# Reshaping a minibinder for Pseudomonas VirB7

The target was VirB7, a putative lipoprotein of a Pseudomonas type IV secretion system.

Target sequence: MKKMIAVAGILVALAGCDKVDKNICWSPETKTSVDALVDAQGKDIKPMIQSYFDLRGVEVFFGPVNVNLKKTDFSLEKIDSETGSADCSFALGVEAKYNASAALTGSGRVRFSSRIGEHGRYITISKSDIPPVIAAMK

Starting binder, 63 residues: HLPPGVRIEPLPDGGHVLTIAVNDEVATYLEASGVTHIDGDRWRLPPDVDPRRVIALRERLRQ

Here is the predicted structure of the unmutated complex.
């Protein structure tokens, strides 16, 4: 079973198996979806940073703050060839720049999944992985 | 005046025991700030962590 999709027993299936997308975690479609989800979360990132540093008693927002999010190192953690589902991750970099010479930065891995549902493929980001990235900022 | 279910107990070292229900995001920030979980809703705050900032944090991050 575990190799049956790849082993459909024919060379064409092995060479051109369209049912197994080994690049699914970093395909253009996946990256577009992840960008949209991260951008939506980005509206919450600045308040999250403020909340964390307010807890620490450190005032970081004296004026305009530019928050930049960088997604790198996309990785496949697990794939289910039978369903076309995947468990994925990427490295999230967060930069909060509050003047020309000063920035806070943090990084960490964020998990996401790619599943096929009734209305097509959907991507879900593990939002619980984001607070540790914020808490790592310095 | 404290929100319902929130209690603050001062400790001799200047720290506090804070009783407060929090979500996972708040708990992550507390642990990163040197706050340790005792049990249930009870947290050990070192002297440099102000209990009222923790309460304000929870209010800001309410769902």

The target site was mostly helical. One stretch supplied P47, M48, S51, Y52, D54, L55 and R56, followed by G57 in a loop, and another supplied P131, I134 and A135. The binder faced it with helices 1 and 2.

All structures and binding effects described here were predicted by computation, and none was measured. Each variant was compared with the template, the best design so far, and its substitutions were carried forward only if it did better.

## T28->Q/L30->H/A32->R

In binder helix 1, T28 rested on target P131 and P132, L30 on target L55, and A32 on target Y52. With all three replaced, predicted binding was greatly weakened relative to the template. No reliable pose emerged. Larger polar side chains may have suited these mostly nonpolar contacts poorly.

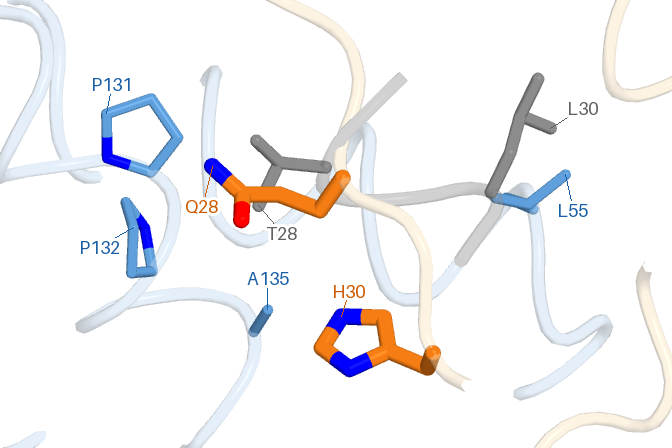
T28->Q and L30->H overlaid on the template pose near target L55, P131, P132 and A135, with old side chains gray, new ones orange and target residues blue. Each close-up shows one of several predicted models, with close polar atoms joined by dashes; the discussion ignores those that don't recur across predictions.

## Y29->L

Y29, in helix 1, lay against target Y52, P131 and I134. Incorporating leucine reduced predicted affinity. L29 kept those partners and added target M48 and A135, but binder L30 and L57 both left target L55. Those losses may have outweighed the gains.

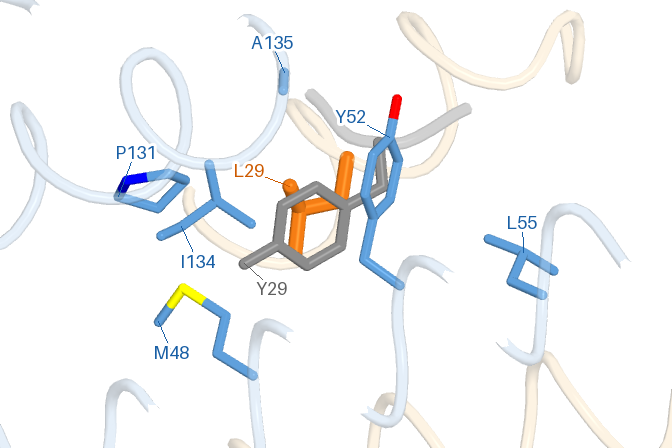
Y29->L among target M48, Y52, L55, P131, I134 and A135.

## S33->N

S33, in helix 1, only grazed target Y52, L55 and R56. Taken on its own, S33->N appeared to favor binding strongly in the model, and this variant became the template.

N33 hydrogen-bonded to target S51 and R56, also engaged R56 through its backbone, and leaned on L55. The binder shifted: Y29 picked up target P47, M48 and S51, while E25 and T28 lost their contacts around target P131. The longer amide probably helped settle this new pose.

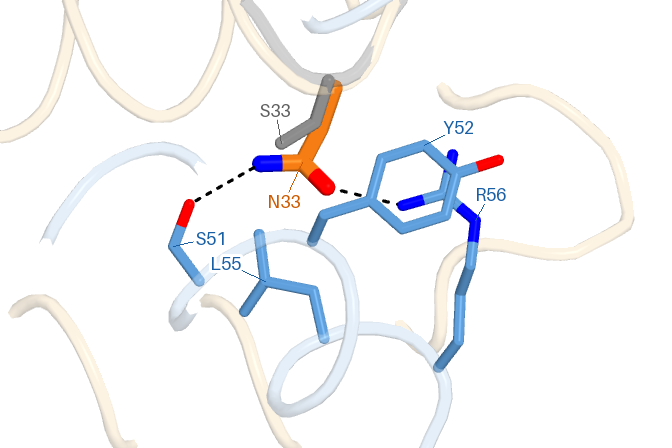
S33->N beside target S51, Y52, L55 and R56, with the old binder overlaid on the new pose.

## D48->E/V49->M/R53->K

In a binder loop, D48 formed a salt bridge with target R56, and V49 brushed target L55 and R56. R53, in helix 2, made a salt bridge and a hydrogen bond with target D54 and touched L55 and G57. Once the substitutions were made, the modelled interaction was badly undermined, leaving no dependable pose. Every charge was conserved, so side-chain length and shape likely mattered.

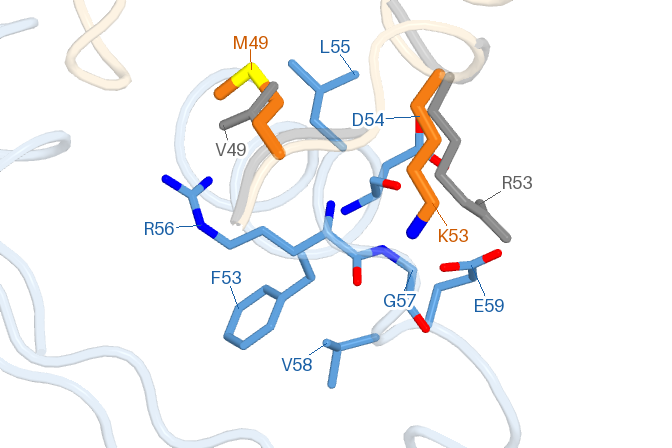
R53->K and V49->M overlaid on the template pose along target F53 to E59.

## G15->A/A27->K/Y29->R

G15 in strand 2 and A27 in helix 1 had no lasting target contact, whereas Y29 covered target P47, M48 and S51. The computed verdict was reduced binding. R29 hydrogen-bonded to S51 but missed M48, and binder N33 lost its own bond to S51. The two side chains may have competed for that hydroxyl, though the other substitutions could have contributed.

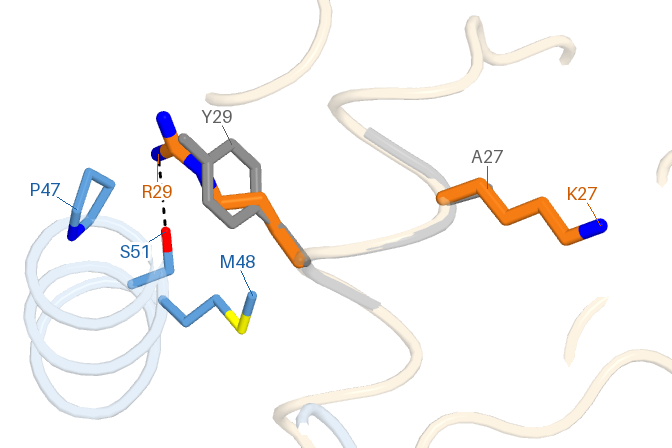
Y29->R and A27->K with target P47, M48 and S51.

## Y29->A/L30->Y/R60->Q

Y29 sat on target P47, M48 and S51, L30 skimmed target L55, and R60 in helix 2 paired with target D54. The prediction was much weaker binding than the template's, and the binder could not be placed reliably. Lost aromatic packing, added bulk at position 30 and the missing charge were all plausible causes.

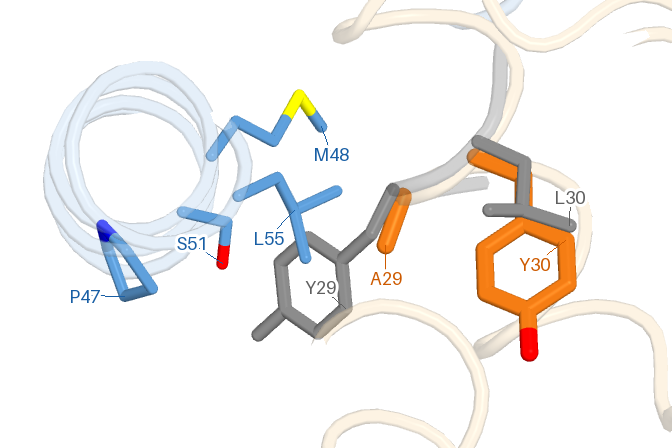
Y29->A and L30->Y with target P47, M48, S51 and L55.

## D24->E/E31->A/N33->S

Along helix 1, D24 had no stable partner, E31 touched target P131, and N33 bonded to target S51 and R56. Incorporating these substitutions lowered expected affinity. E24 grazed target S128, A31 lost contact, and S33 made none of asparagine's hydrogen bonds. The binder slid back toward its starting contacts, which suggested that the return to serine was largely responsible.

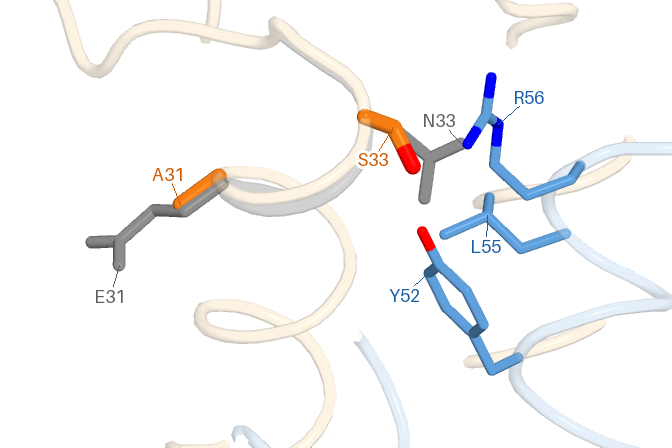
N33->S and E31->A with target Y52, L55 and R56, the old binder overlaid on the new pose.

## E25->K/Y29->R/N33->A

In helix 1, E25 had no steady partner, Y29 lay on target P47, M48 and S51, and N33 bonded to target S51 and R56. Taken together, the substitutions appeared to favor binding in the model, and all three entered the template.

R29 kept tyrosine's packing partners and hydrogen-bonded to S51. A33 retained the backbone bond to R56, which binder V49 now also touched, while K25 made no stable contact. Arginine had fared worse alongside N33, so alanine may have freed S51 for it, although no variant isolated that effect.

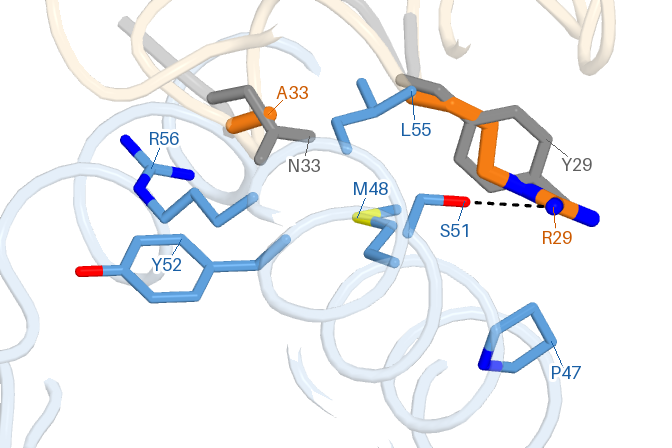
N33->A and Y29->R with target P47, M48, S51, Y52, L55 and R56.

## R29->I

Binder R29 stretched across target P47 and M48 and bonded to S51. Once it became isoleucine, the predicted interaction was severely undermined. I29 managed only a glancing contact with S51. The short, branched side chain offered no hydrogen bond and probably lacked the reach to cover this patch.

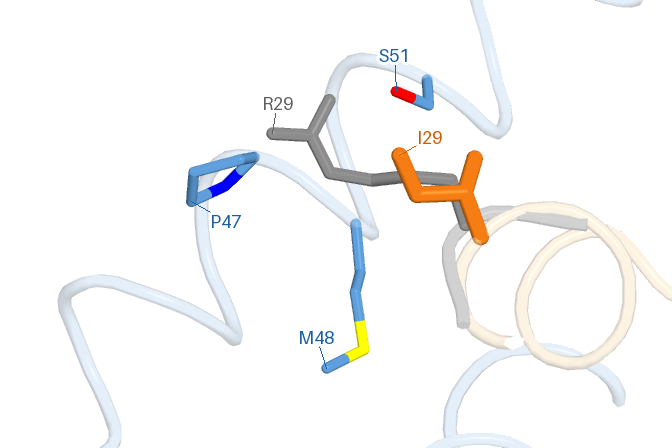
R29->I facing target P47, M48 and S51.

## R29->P

The same arginine, with its contacts to target P47, M48 and S51, was changed to proline. The modelled verdict was sharply reduced binding. P29 only brushed target S51 and L55. Besides losing arginine's contacts, proline may have strained helix 1, since it has no backbone NH to donate.

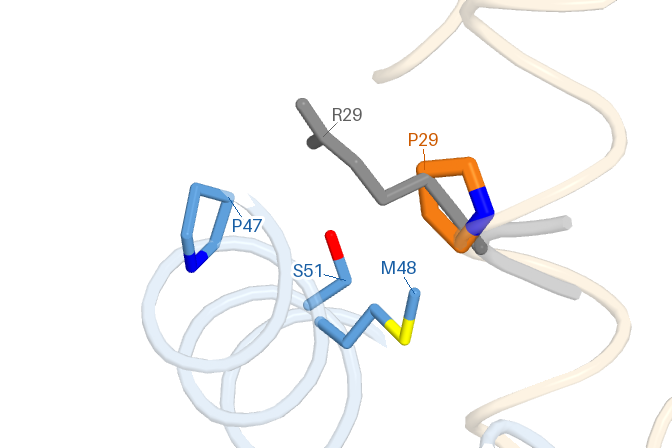
R29->P facing target P47, M48 and S51.

## A33->S

Binder A33 held target R56 through a backbone hydrogen bond. With serine, predicted binding was essentially unchanged, so the template kept alanine. S33 preserved that bond and added one to the backbone of target Y52, without evident benefit. Serine had done worse than asparagine earlier, so its effect probably depended on neighbors such as binder R29.

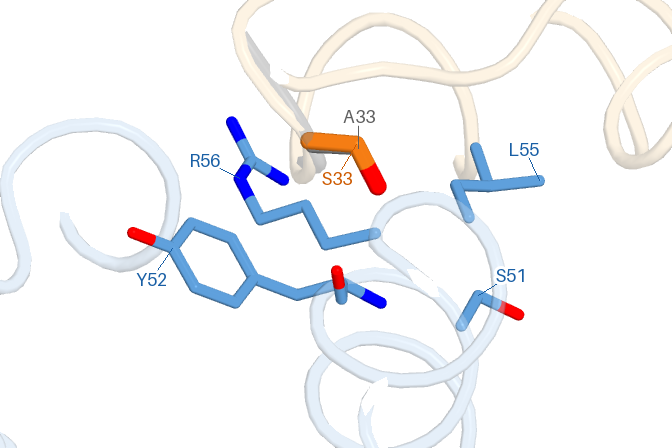
A33->S beside target S51, Y52, L55 and R56.

## R29->L/A33->L/R60->K

R29 engaged target P47, M48 and S51, A33 bonded to target R56, and R60 now scarcely reached target D54. Incorporating the substitutions cut predicted affinity steeply, and no trustworthy pose remained. Leucine could not reproduce arginine's side-chain hydrogen bond and may have been too bulky at position 33.

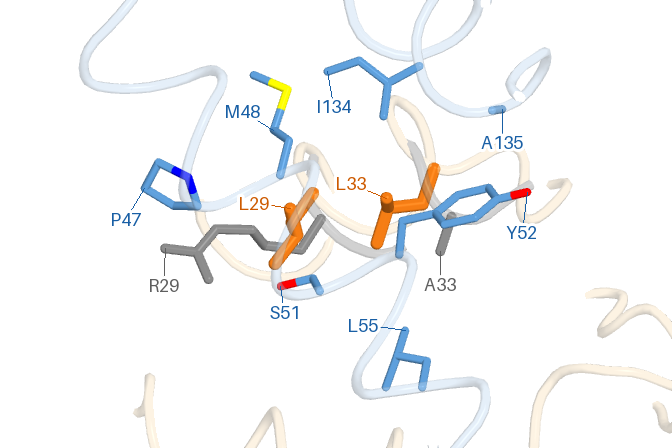
R29->L and A33->L overlaid on the template pose near target P47, M48, S51, Y52 and L55.

## R29->Q/A32->V/D48->S

R29 bonded to target S51, and binder D48 paired with target R56. A32 nestled among target M48, P131 and I134, with a backbone-to-backbone hydrogen bond to A135. As a set, the substitutions appeared to disfavor binding heavily in the model. The pose was uncertain, but shorter reach at 29, crowding at 32 or the lost charge at 48 could each have hurt.

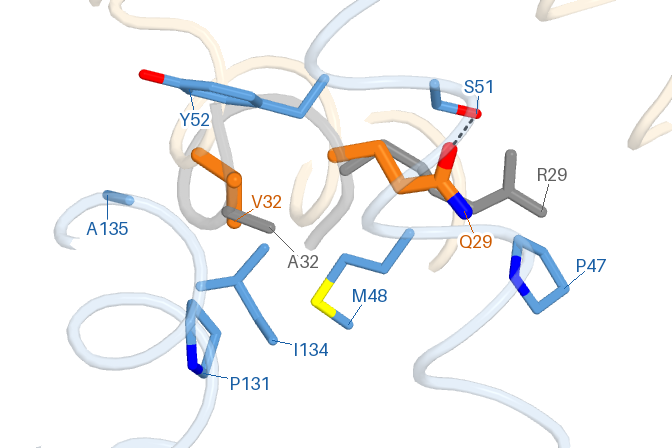
A32->V and R29->Q with target P47, M48, S51, P131, I134 and A135.

## A33->H

Binder A33 engaged target R56 through its backbone alone. Once histidine took its place, the computed interaction was greatly undermined, with no credible pose. As alanine, serine and asparagine had all been accommodated, the ring was probably too large for a spot so close to the target.

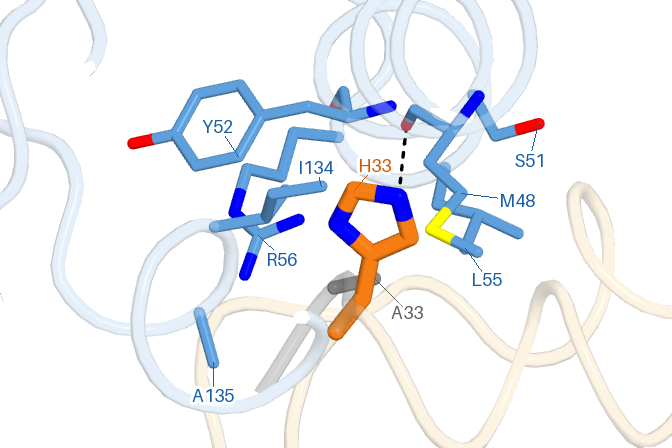
A33->H among target M48, S51, Y52, L55, R56, I134 and A135.

## T28->E/A32->V/R53->L

T28 touched target M48, A32 sat against target M48, P131 and I134, and R53 reached target D54, L55 and G57. The predicted verdict was far poorer binding. E28 and V32 kept their packing partners, but V32 lost the backbone bond to target A135. L53 retained only L55, giving up the bond to the D54 backbone. Packing apparently could not make up for the missing hydrogen bonds.

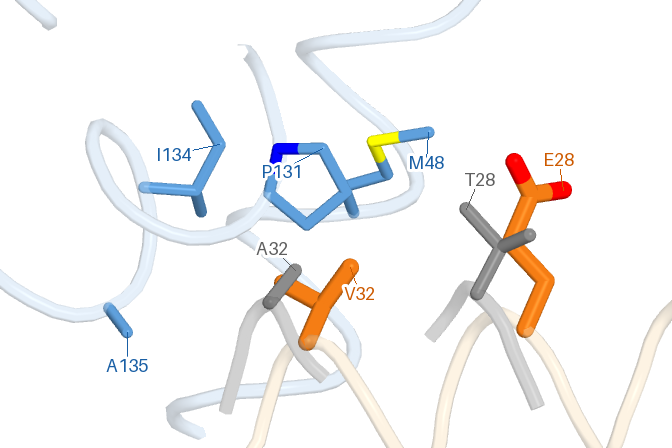
A32->V and T28->E with target M48, P131, I134 and A135.

## E31->F/A33->E/L57->M

E31 lightly touched target P131 and A135, A33 bonded to target R56, and binder L57 in helix 2 rested on target L55. The model called binding much weaker than the template's and gave no firm pose. Glutamate may have crowded position 33, although its effect could not be separated from the others.

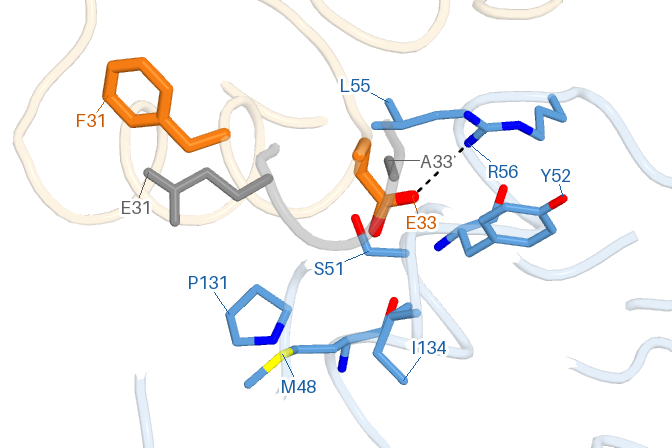
A33->E and E31->F with target M48, S51, Y52, L55, R56, P131 and I134.

## V54->G

Binder V54, in helix 2, pressed against target L55. Incorporating glycine greatly reduced expected affinity. G54 hardly reached L55, and although binder A33 and V49 gained contact with that leucine, R29 lost its hydrogen bond to target S51. Removing valine probably left a hydrophobic gap, and flexible glycine may also have loosened the helix.

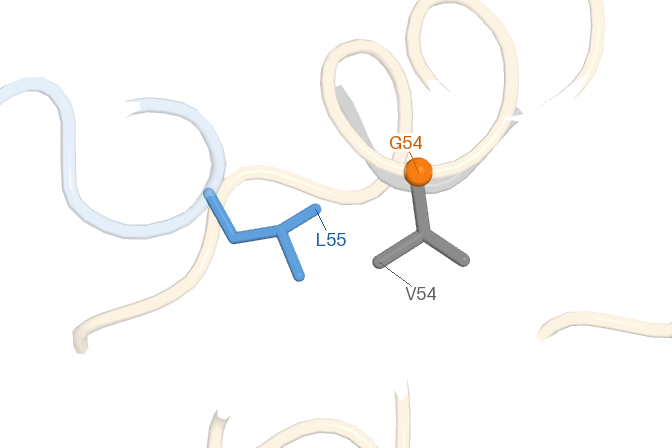
V54->G beside target L55.

## R29->M/D48->M/L57->E

Binder R29 bonded to target S51, D48 paired with target R56, and L57 lay on target L55. Taken together, the substitutions appeared to disfavor modelled binding strongly.

In a shifted pose, M29 kept arginine's packing and bonded to S51 through the backbone. The binder's new M48 touched R56 without a salt bridge, and E57 brought a negative charge close to target D54. Poorer charge matching was a likely contributor.

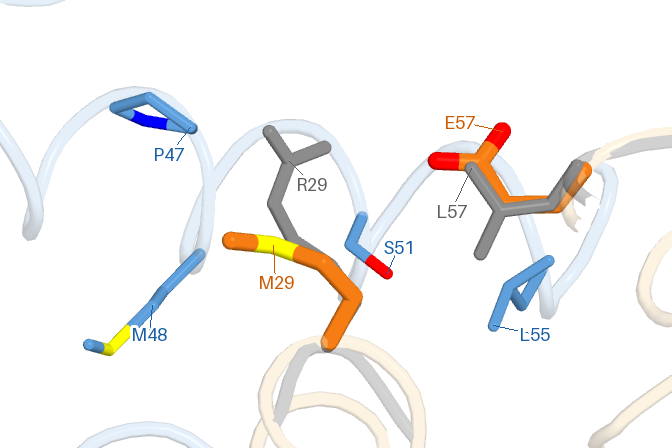
R29->M and L57->E with target P47, M48, S51 and L55.

## E31->P/A32->E/D48->I

E31 skimmed target P131 and A135, A32 was tucked against target M48, P131 and I134, and binder D48 paired with target R56. The computed verdict was greatly reduced binding. The binder took a different pose, with E32 hydrogen-bonded to target Y98 and neither P31 nor I48 in lasting contact. A proline within the helix, a charge facing nonpolar residues and a lost salt bridge could all have displaced it.

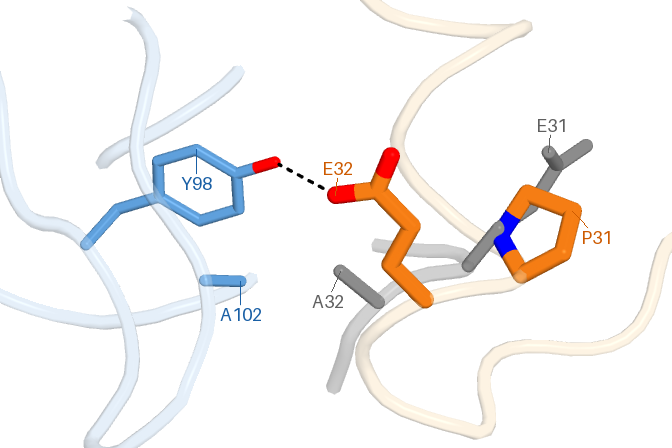
A32->E and E31->P with target Y98 and A102, the old binder overlaid on the new pose.

## The best design

The best design came from E25->K/Y29->R/N33->A and was predicted to bind far better than the start. Its net changes were E25->K/Y29->R/S33->A, all in helix 1.

Final sequence: HLPPGVRIEPLPDGGHVLTIAVNDKVATRLEAAGVTHIDGDRWRLPPDVDPRRVIALRERLRQ

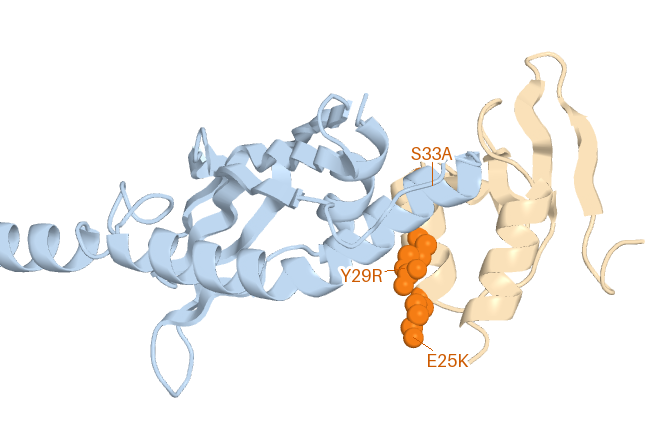
The final complex, with the target pale blue, the binder pale orange and side chains that differ from the start as orange spheres.

## What this target wants from a binder

In helix 1, the predictions favored a long hydrogen-bond donor at position 29, with arginine covering target P47 and M48 and bonding to S51. They favored it alongside small residues: alanine at 32, fitting against target M48, P131 and I134, and alanine or serine at 33. These small side chains likely let the binder's backbone reach target A135 and R56.

Elsewhere, the favored design met target L55 with hydrophobic V54 and L57, paired acidic D48 with target R56, and bonded R53 to the backbone of target D54. Binder D50 added a backbone bond to target L55. Of these positions, only 54 was changed alone, so the others' roles were less certain.

The predictions disfavored isoleucine or proline at binder position 29, bulk at 33 and glycine at 54. Combined substitutions also argued, more tentatively, against enlarging 32, removing the acid at 48, replacing the arginine at 53 or placing a negative charge near target D54.